Designing a nanobody against a YrhA family protein

The target was a YrhA family protein from Bacteroidota.

Target sequence: METIKSLIEKIKDQNLKYGDEIQLPAVSFDLEKLKSLFIQLFKFEIPTTFVKILEITNGIDNNGTVLYATMRALINGYEDRYIDGIFEANEEWHTNAYFAEYIFYADSEQYLFVQNIQSKLFSFHPRDNFETNLFSTTNEELFFQIILECALGEDIENKYA

Starting nanobody, numbered sequentially along the chain: QVKLEESGGGLVQAGGSLRLSCAASGSTSNIVLMGWFRQAPGKEREFVADIIVGPGETYYADSVKGRFTIYRDNYKNTVYLQMNSLKPEDTAVYYCNAYTRVGFKRYWGQGTQVTVSS

Modelled complex:
């Protein structure tokens, strides 16, 4: 978690340069609902690392990378820009049956960040060519680290693929 | 497929009470959550309350906490919304909804009108 916290601080610093703020922490009622509904839907526990990120910042929208929130939330300091909640985002992704076996945690202009429901394996893929698996891992901390690095503008394909 | 059928809407005076019902039919064993949203004229649909099937945990919008109670009949696949101390601002169409495990889909009822007069 120290690497994750360090990356979030860097995102906060980038936001401050443009007069923006990161999201407020998720409220405990929303986190309780998130954990409970996730188990009922998928029959395994939500990644602890995801919950810990949301305890610091309820979603991220940075450099075109979106990490989903507990529920649809206004972007801090805006009246008409939103970060999707993880369940709302997945409702939309699953309208395409091709994606129905995956849980989406984040997306960017270039990549989709998913977990396979059956194997529980984390991976990221090109947004326009999902058949290509660029990187896979069983390490949830590494997976969320990669999302945060992408949100910072790092070339994650060159780093990990 | 899940079908949701709402009832119990109507006209009530401020300070009064009303109970909404939502009966689920079809593939109900896959329902993991049932709840209520509402939409007032000229406003967006907003969350009211829901209940997670299984653990029975309930969640409420701040605007209704302490006045509304959601509960479920385990035998009938029916969720209820008991609405007490009603206010004119509670006037809206109330929509039942459910999440299902299979397909990860949300289903909606047809809506039932609740009108609270001053």
């Amino acid at each position: 978690m120290e690497t994750i916290k360090s990356l979030i601080e860097k995102i906060k610093d980038q936001n401050l340069k443009y007069g923006d703020e990161i999201q407020l922490p998720a409220v405990s009622f929303d986190l309780e609902k998130l954990k409970s509904l996730f188990i009922q839907l998928f029959k395994f526990e939500i990644p602890t690392t995801f919950v810990k990120i949301l305890e610091i910042t309820n979603g991220i929208d940075n450099n075109g990378t979106v990490l989903y929130a507990t529920m649809r939330a206004l972007i801090n300091g805006y009246e008409d820009r939103y970060i999707d909640g993880i369940f709302e985002a997945n409702e939309e992704w699953h309208t395409n049956a091709y994606f129905a076996e995956y849980i989406f945690y984040a997306d960017s202009e270039q990549y989709l960040f998913v977990q396979n429901i059956q194997s529980k394996l984390f991976s990221f893929h090109p947004r326009d060519n999902f058949e290509t698996n660029l990187f896979s891992t069983t390490n949830e901390e590494l997976f969320f680290q990669i999302i945060l690095e992408c949100a910072l503008g790092e070339d994650i394909e060159n780093k990990y693929a | 497929q899940v079908k949701l059928e709402e009832s119990g809407g109507g006209l009530v005076q401020a300070g009064g009470s009303l109970r909404l019902s939502c009966a689920a039919s079809g593939s109900t064993s896959n329902i993991v959550l049932m709840g209520w949203f509402r939409q007032a004229p000229g406003k967006e649909r907003e969350f009211v309350a829901d209940i997670i099937v299984g653990p029975g945990e309930t969640y409420y919008a701040d605007s209704v906490k302490g006045r509304f109670t959601i509960y479920r009949d385990n035998y009938k696949n029916t969720v209820y919304l008991q609405m007490n101390s009603l206010k004119p601002e509670d006037t809206a169409v109330y929509y039942c909804n459910a999440y299902t495990r299979v397909g990860f889909k949300r289903y909606w009822g047809q809506g039932t009108q609740v009108t609270v007069s001053s």

All structures and binding effects described here were computed predictions, and none was measured in an experiment.

Round 1 made the substitution P55Q in the binder's CDR2, where the proline had rested against target Q40. Binding-wise, the P55Q variant was predicted to be severely impaired, and the starting design remained the parent sequence. The variant could not be placed reliably on the target, so its contacts were unknown. Proline restricts the backbone, and a flexible glutamine may have cost the loop its shape as well as its close fit to Q40.

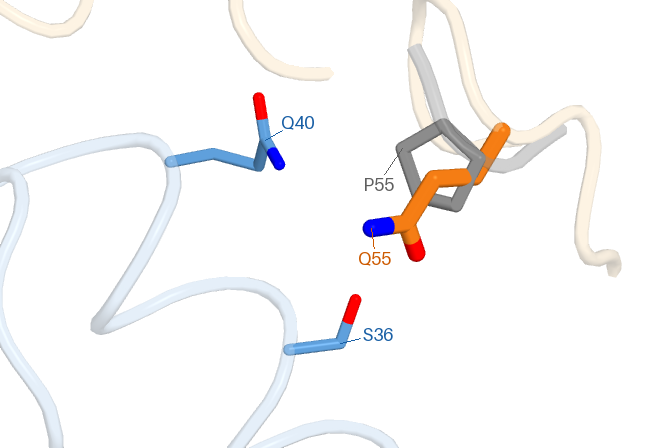
P55Q overlaid on the parent's pose near target S36 and Q40, with the old side chain in gray, the new one in orange and target residues in blue. Each close-up shows one of several predicted models, with close polar atoms joined by dashes; the discussion ignores those that don't recur across predictions.

Round 2 combined L33Q in CDR1 with D50G in CDR2. Binder L33 had packed against target L37, and binder D50 had formed a salt bridge with target K33. Carrying both substitutions, the binder was predicted to bind far worse than the parent sequence, which was kept. No dependable model of the complex emerged. Glutamine made a hydrophobic contact polar and glycine removed the partner of a positive charge, so either could have been responsible.

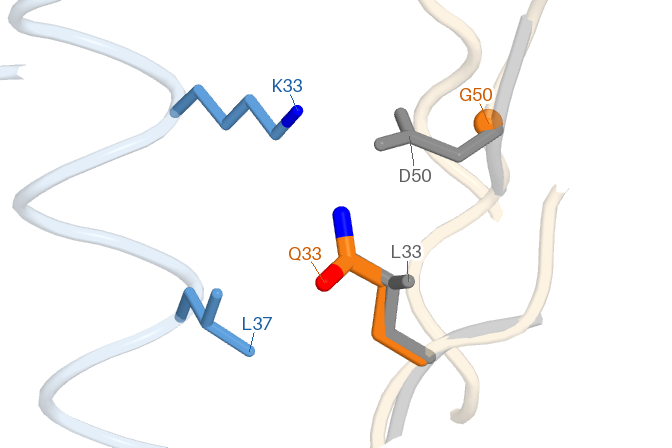
L33Q and D50G overlaid on the parent's pose, with target K33 and L37.

Round 3 introduced V32Y in CDR1, Y59W in CDR2 and T100H in CDR3. Binder V32 had lain against target Q40 and L41, Y59 against target K33, and T100 had only grazed target L41. As a result of these substitutions, much of the predicted affinity was lost, and they were discarded. The binder's position became uncertain. Every new side chain was larger than the old one, which suggested crowding, although no single site could be blamed.

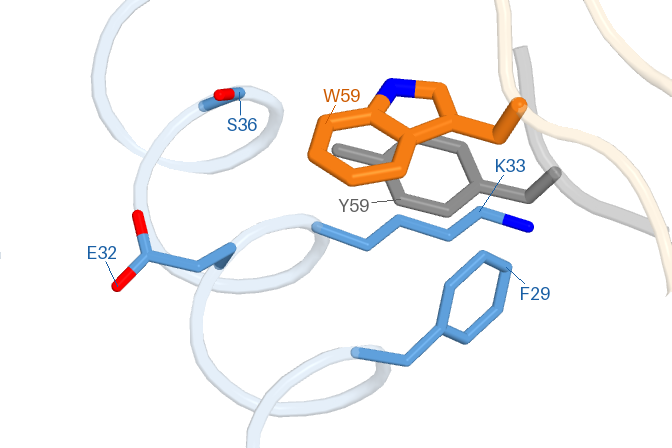
Y59W with target F29, E32, K33 and S36.

Round 4 tried L33V, I52L and P55G. Binder L33 had contacted target L37, I52 in CDR2 had contacted target S36 and L37, and P55 had met target Q40. Under these substitutions, the interface was expected to become much weaker, and the parent sequence stayed. There was no trustworthy pose to inspect. Valine and leucine preserved hydrophobicity but changed the shapes presented to L37, while glycine probably loosened the loop. Even changes that look conservative can disturb packing, though the loss of proline might have been enough here.

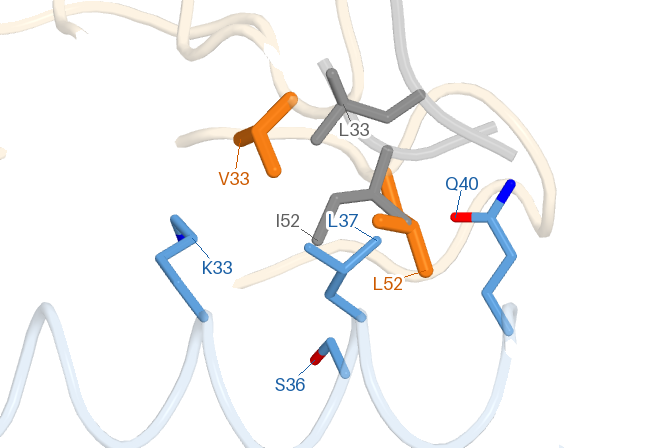
I52L and L33V with target K33, S36, L37 and Q40.

Round 5 made R101F alone, in CDR3. The arginine had packed against target L41 and K43, bringing its positive charge near that of the lysine. Binding-wise, the R101F variant was computed to be greatly impaired, and it was dropped. It found no well-defined position on the target. Removing a repulsion might have seemed helpful, but the arginine's long reach or polar tip apparently offered something that a rigid ring could not.

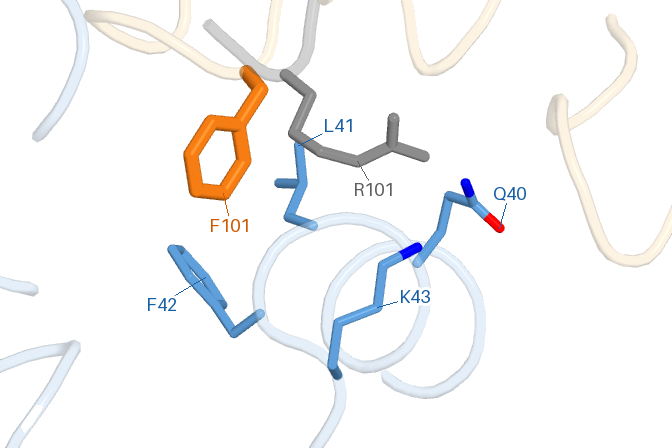
R101F with target Q40, L41, F42 and K43.

Round 6 joined I52T with Y99Q and G103M, the latter two in CDR3. Binder I52 had touched target S36 and L37, Y99 had packed on target L37 and E91 while hydrogen bonding to E91, and G103 had brushed target H94. Carrying these substitutions, the binder was expected to bind far worse than the parent sequence, so none was kept. Its placement was again unresolved. Threonine and glutamine reduced the nonpolar surface around L37, a plausible cause, and replacing glycine may also have strained CDR3.

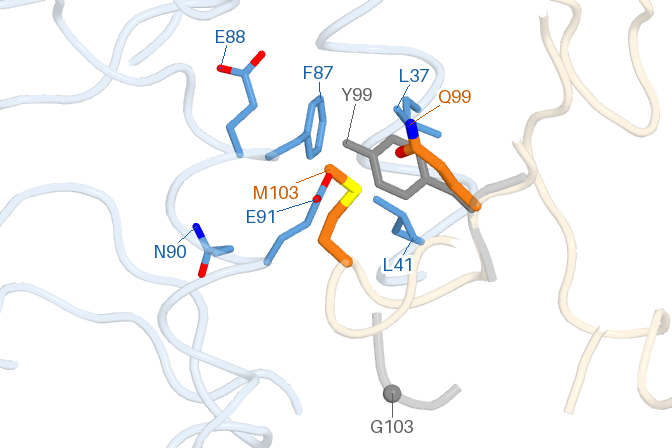
Y99Q and G103M overlaid on the parent's pose, with target L37, L41, F87, E88, N90 and E91.

Round 7 made the single substitution Y99M, removing the binder's ring from target L37 and E91 along with its hydrogen bond to E91. As a result of Y99M, predicted affinity was gained, and the variant became the parent sequence. The methionine packed against target L41 instead, and binder F104 lost contact with target E91. A slender, flexible side chain may have suited this hydrophobic patch better than tyrosine. Since the substitution came alone, it showed that the tyrosine's hydrogen bond was dispensable in the model.

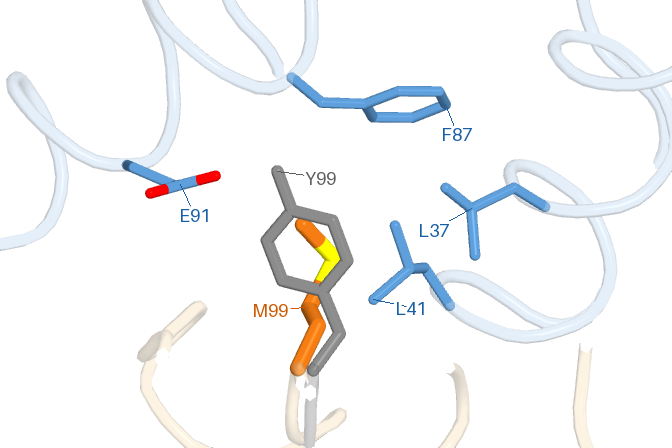
Y99M with target L37, L41, F87 and E91.

Round 8 introduced L33I together with F104K and R106G in CDR3. Binder L33 had packed on target L37, F104 had covered target L41, F42, F87, N90 and H94, and R106 had formed a salt bridge with target E91. Under these substitutions, the modelled interface became much weaker, and the Y99M design remained the parent sequence. No reliable binding arrangement was found. Putting a charged lysine into a largely hydrophobic patch was a likely cause, but the missing arginine and the altered branching at position 33 could have contributed.

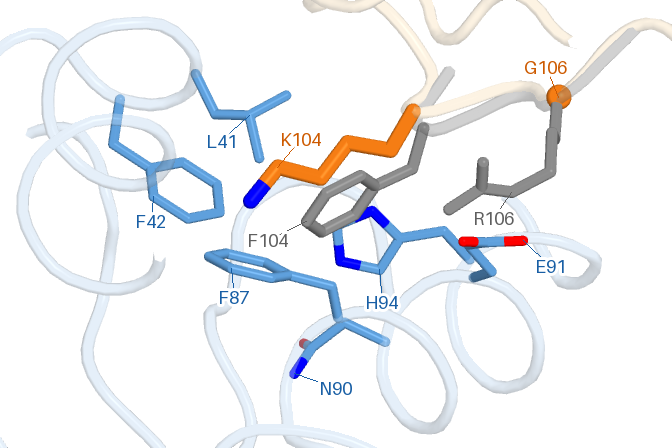
F104K and R106G overlaid on the parent's pose, with target L41, F42, F87, N90, E91 and H94.

Round 9 tried Y59R, T100S and R101W. In the parent sequence, Y59 had packed on target F29 and K33, T100 had skimmed target L41, and R101 had lain along target L41 and K43 while hydrogen bonding to the backbone of target Q40. Binding-wise, this variant was predicted to be badly impaired, and it was set aside. It could not be positioned with any certainty. An aromatic residue at 101 echoed round 5, and arginine at 59 would have put a positive charge beside K33, so there was more than one candidate explanation.

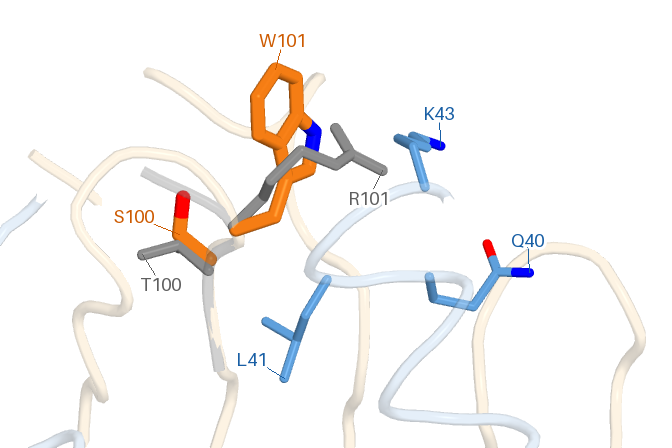
R101W and T100S overlaid on the parent's pose, with target Q40, L41 and K43.

Round 10 paired V32I with R101K. Binder V32 had contacted target L37, Q40 and L41, while R101 had contacted target L41, K43 and the Q40 backbone. Carrying this pair, the binder was computed to bind far worse than the parent sequence, which stayed in place. I32 kept L37 and L41 but lost Q40, and K101 made only a glancing contact with L41. Binder F104 regained target E91, but P55 left Q40, M99 left L41, and R106 lost its salt bridge to E91. Positive charge alone seemed a poor replacement for arginine, although the larger isoleucine could also have shifted the binder.

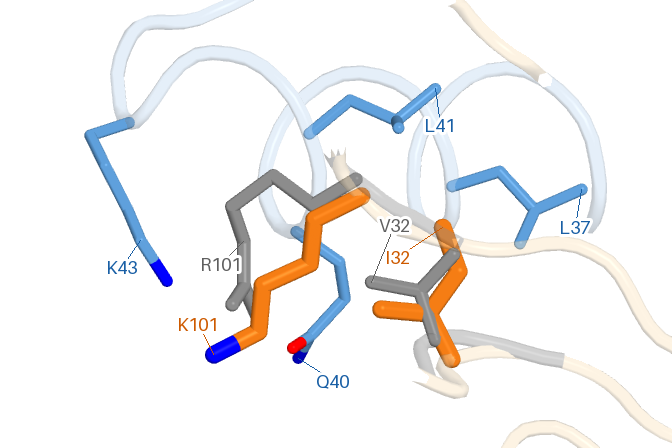
V32I and R101K with target L37, Q40, L41 and K43.

Round 11 combined Y59W, M99R and F104V. Binder Y59 had touched target F29 and K33, M99 had touched target L41, and F104 had touched target L41, F42, F87, N90 and H94. As a result of these substitutions, affinity was predicted to rise, and all were carried into a new parent sequence. W59 added target E32 to its contacts, R99 formed a salt bridge with target E91, and V104 kept the phenylalanine's partners except H94. Elsewhere in the binder, framework residue F47 reached target F29, I52 reached Q40 and K105 reached E91, while V32 and I52 left L37 and R106 lost its salt bridge.

The broader ring, the new charge pair and a compact hydrophobic residue at 104 could each have helped, and their effects were not separable. Y59W had also appeared in round 3, a reminder that a poor combination need not rule out each of its members.

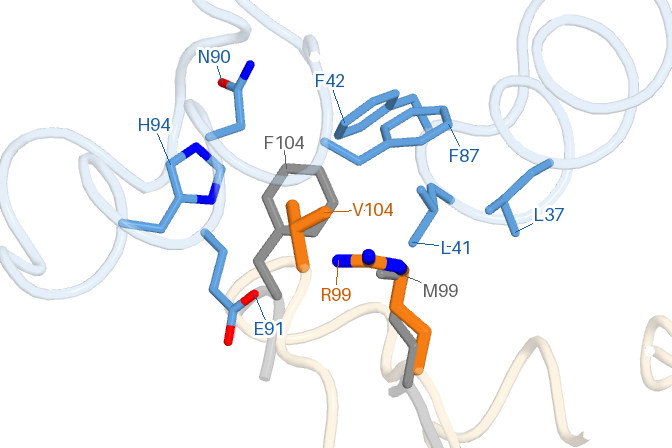
F104V and M99R with target L37, L41, F42, F87, N90, E91 and H94.

Round 12 made V53I and G56D in CDR2. Binder V53 had only brushed target Q40, and G56 had made no lasting contact. Under these substitutions, the interface was predicted to become stronger, and the variant took over as the parent sequence. I53 remained marginal to Q40, and D56 had no consistent partner. Binder V32 and I52 returned to target L37, while R101 stopped packing on target K43. The new residues' own contacts did not explain the gain, which may have come from a change in how the loop sat.

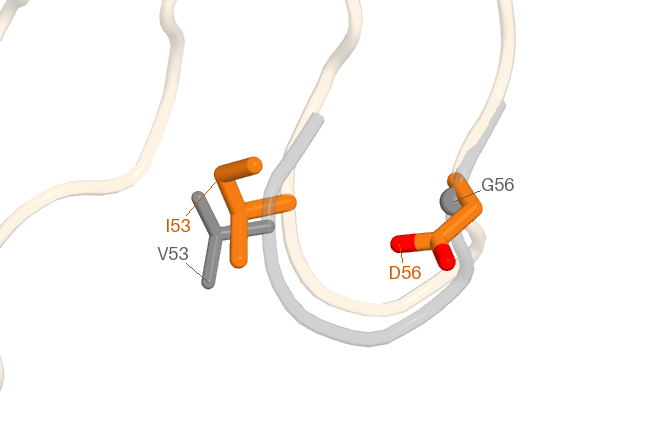
V53I and G56D, with no target residue near enough to be drawn.

Round 13 tried P55D, R99M and V104F. Binder P55 had rested on target Q40, R99 had paired with target E91, and V104 had packed on target L41, F42, F87 and N90. Binding-wise, the variant was expected to be strongly impaired, and the parent sequence was retained. D55 scarcely reached Q40, M99 packed on target L37 and F87, and F104 added E91 and H94 to the valine's partners. Wider contact at 104 thus did not ensure a better design. Because M99 and F104 had coexisted in an earlier parent sequence, suspicion fell on losing the proline, although that change was not isolated.

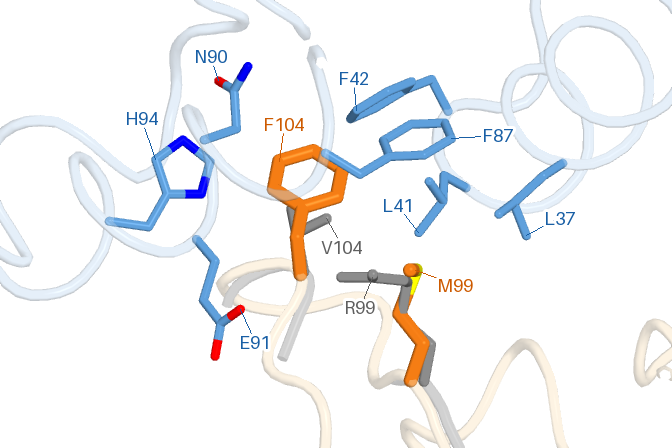
V104F and R99M with target L37, L41, F42, F87, N90, E91 and H94.

Round 14 introduced L33Y, D50Y and G103Y. Binder L33 had packed on target L37, D50 had paired with target K33, and G103 had lightly touched target N90, E91 and H94. Carrying these tyrosines, the binder was predicted to bind much worse than the parent sequence, and they were rejected. The modelling settled on no convincing pose. Bulky rings probably overfilled these sites, and the charge that complemented K33 was gone.

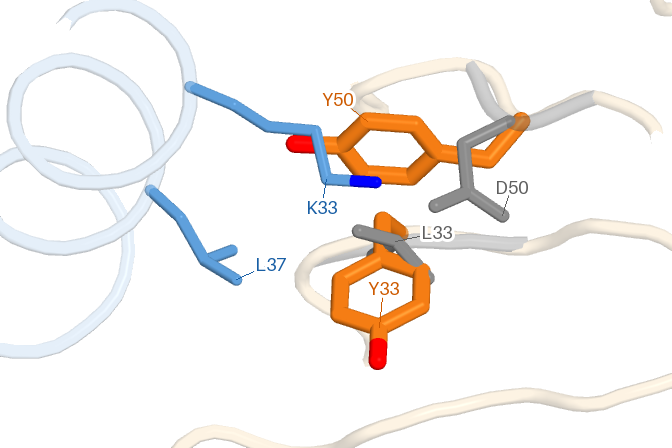
L33Y and D50Y overlaid on the parent's pose, with target K33 and L37.

Round 15 paired W59Y with R99W. Binder W59 had covered target F29, E32 and K33, and R99 had made the salt bridge to target E91. As a result of these substitutions, predicted affinity was neither appreciably gained nor lost, and the parent sequence stayed. Y59 kept F29 and K33, while W99 packed on target F87, E88 and E91. Binder E44 gained a hydrogen bond to target Y82, R101 regained K43, V104 exchanged F87 for E91, and K105 left E91. New packing may have compensated for the lost salt bridge.

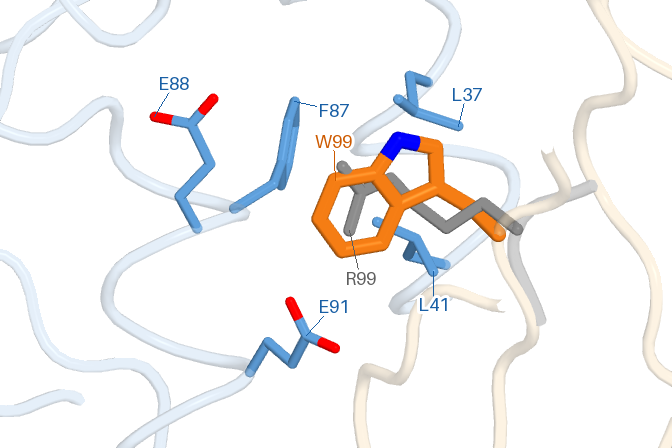
R99W with target L37, L41, F87, E88 and E91.

Round 16 combined R99L with K105I in CDR3, where both original residues had engaged target E91, the arginine by a salt bridge and the lysine by packing. Under these substitutions, the modelled interface became neither clearly stronger nor weaker, and they were not adopted. L99 packed on target L37, L41 and E91, whereas I105 had no stable contact. Binder R101 regained target K43, and V104 left F87, packed on E91 and made a backbone hydrogen bond to H94. Binder V32 lost target L37 and F47 lost F29. Position 99 again seemed able to trade charge pairing for hydrophobic contact.

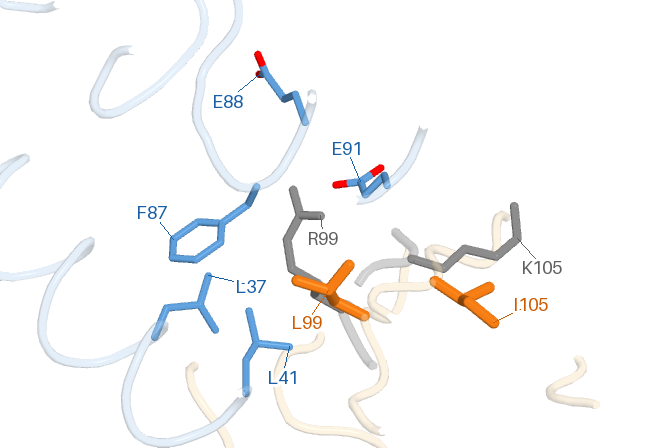
R99L and K105I with target L37, L41, F87, E88 and E91.

The best design overall came from round 12 and differed from the start by V53I, G56D, Y59W, Y99R and F104V. It was predicted to bind far better than the starting nanobody, with a confidently modelled interface.

Final sequence: QVKLEESGGGLVQAGGSLRLSCAASGSTSNIVLMGWFRQAPGKEREFVADIIIGPDETWYADSVKGRFTIYRDNYKNTVYLQMNSLKPEDTAVYYCNARTRVGVKRYWGQGTQVTVSS

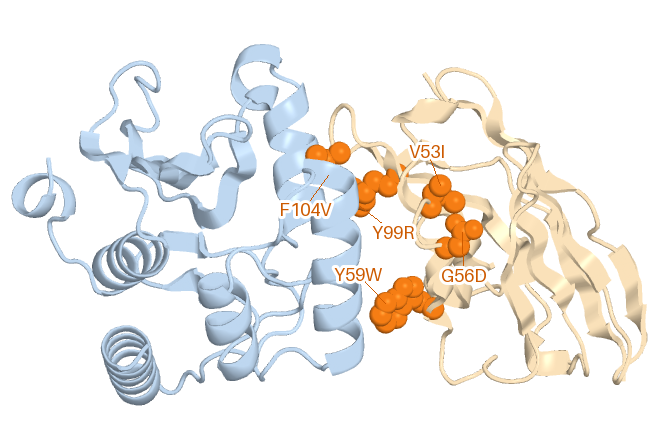
The whole final complex, with the target in pale blue, the binder in pale orange and the side chains that differ from the start as orange spheres.

The predictions favored a binder that covered the target's helical hydrophobic surface with moderately sized nonpolar side chains. Binder V32, L33 and I52 gathered around target L37, while V104 met target L41, F42 and F87. Around this core, the favored designs kept the acidic D50 opposite target K33, E57 hydrogen bonded to target S36, and tryptophan or tyrosine at 59 against target F29 and K33. Position 99 was adaptable, with arginine pairing with target E91 and leucine or tryptophan giving similar results in the combinations tried.

The clearest changes to avoid were P55Q beside target Q40 and R101F beside target L41 and K43, each very costly on its own, and no variant that replaced P55 or R101 fared well. With less certainty, because the substitutions came in groups, the predictions also favored keeping V32, L33, D50, I52 and G103, keeping charge out of position 104, and avoiding bulky rings at positions 32, 33, 50 and 103.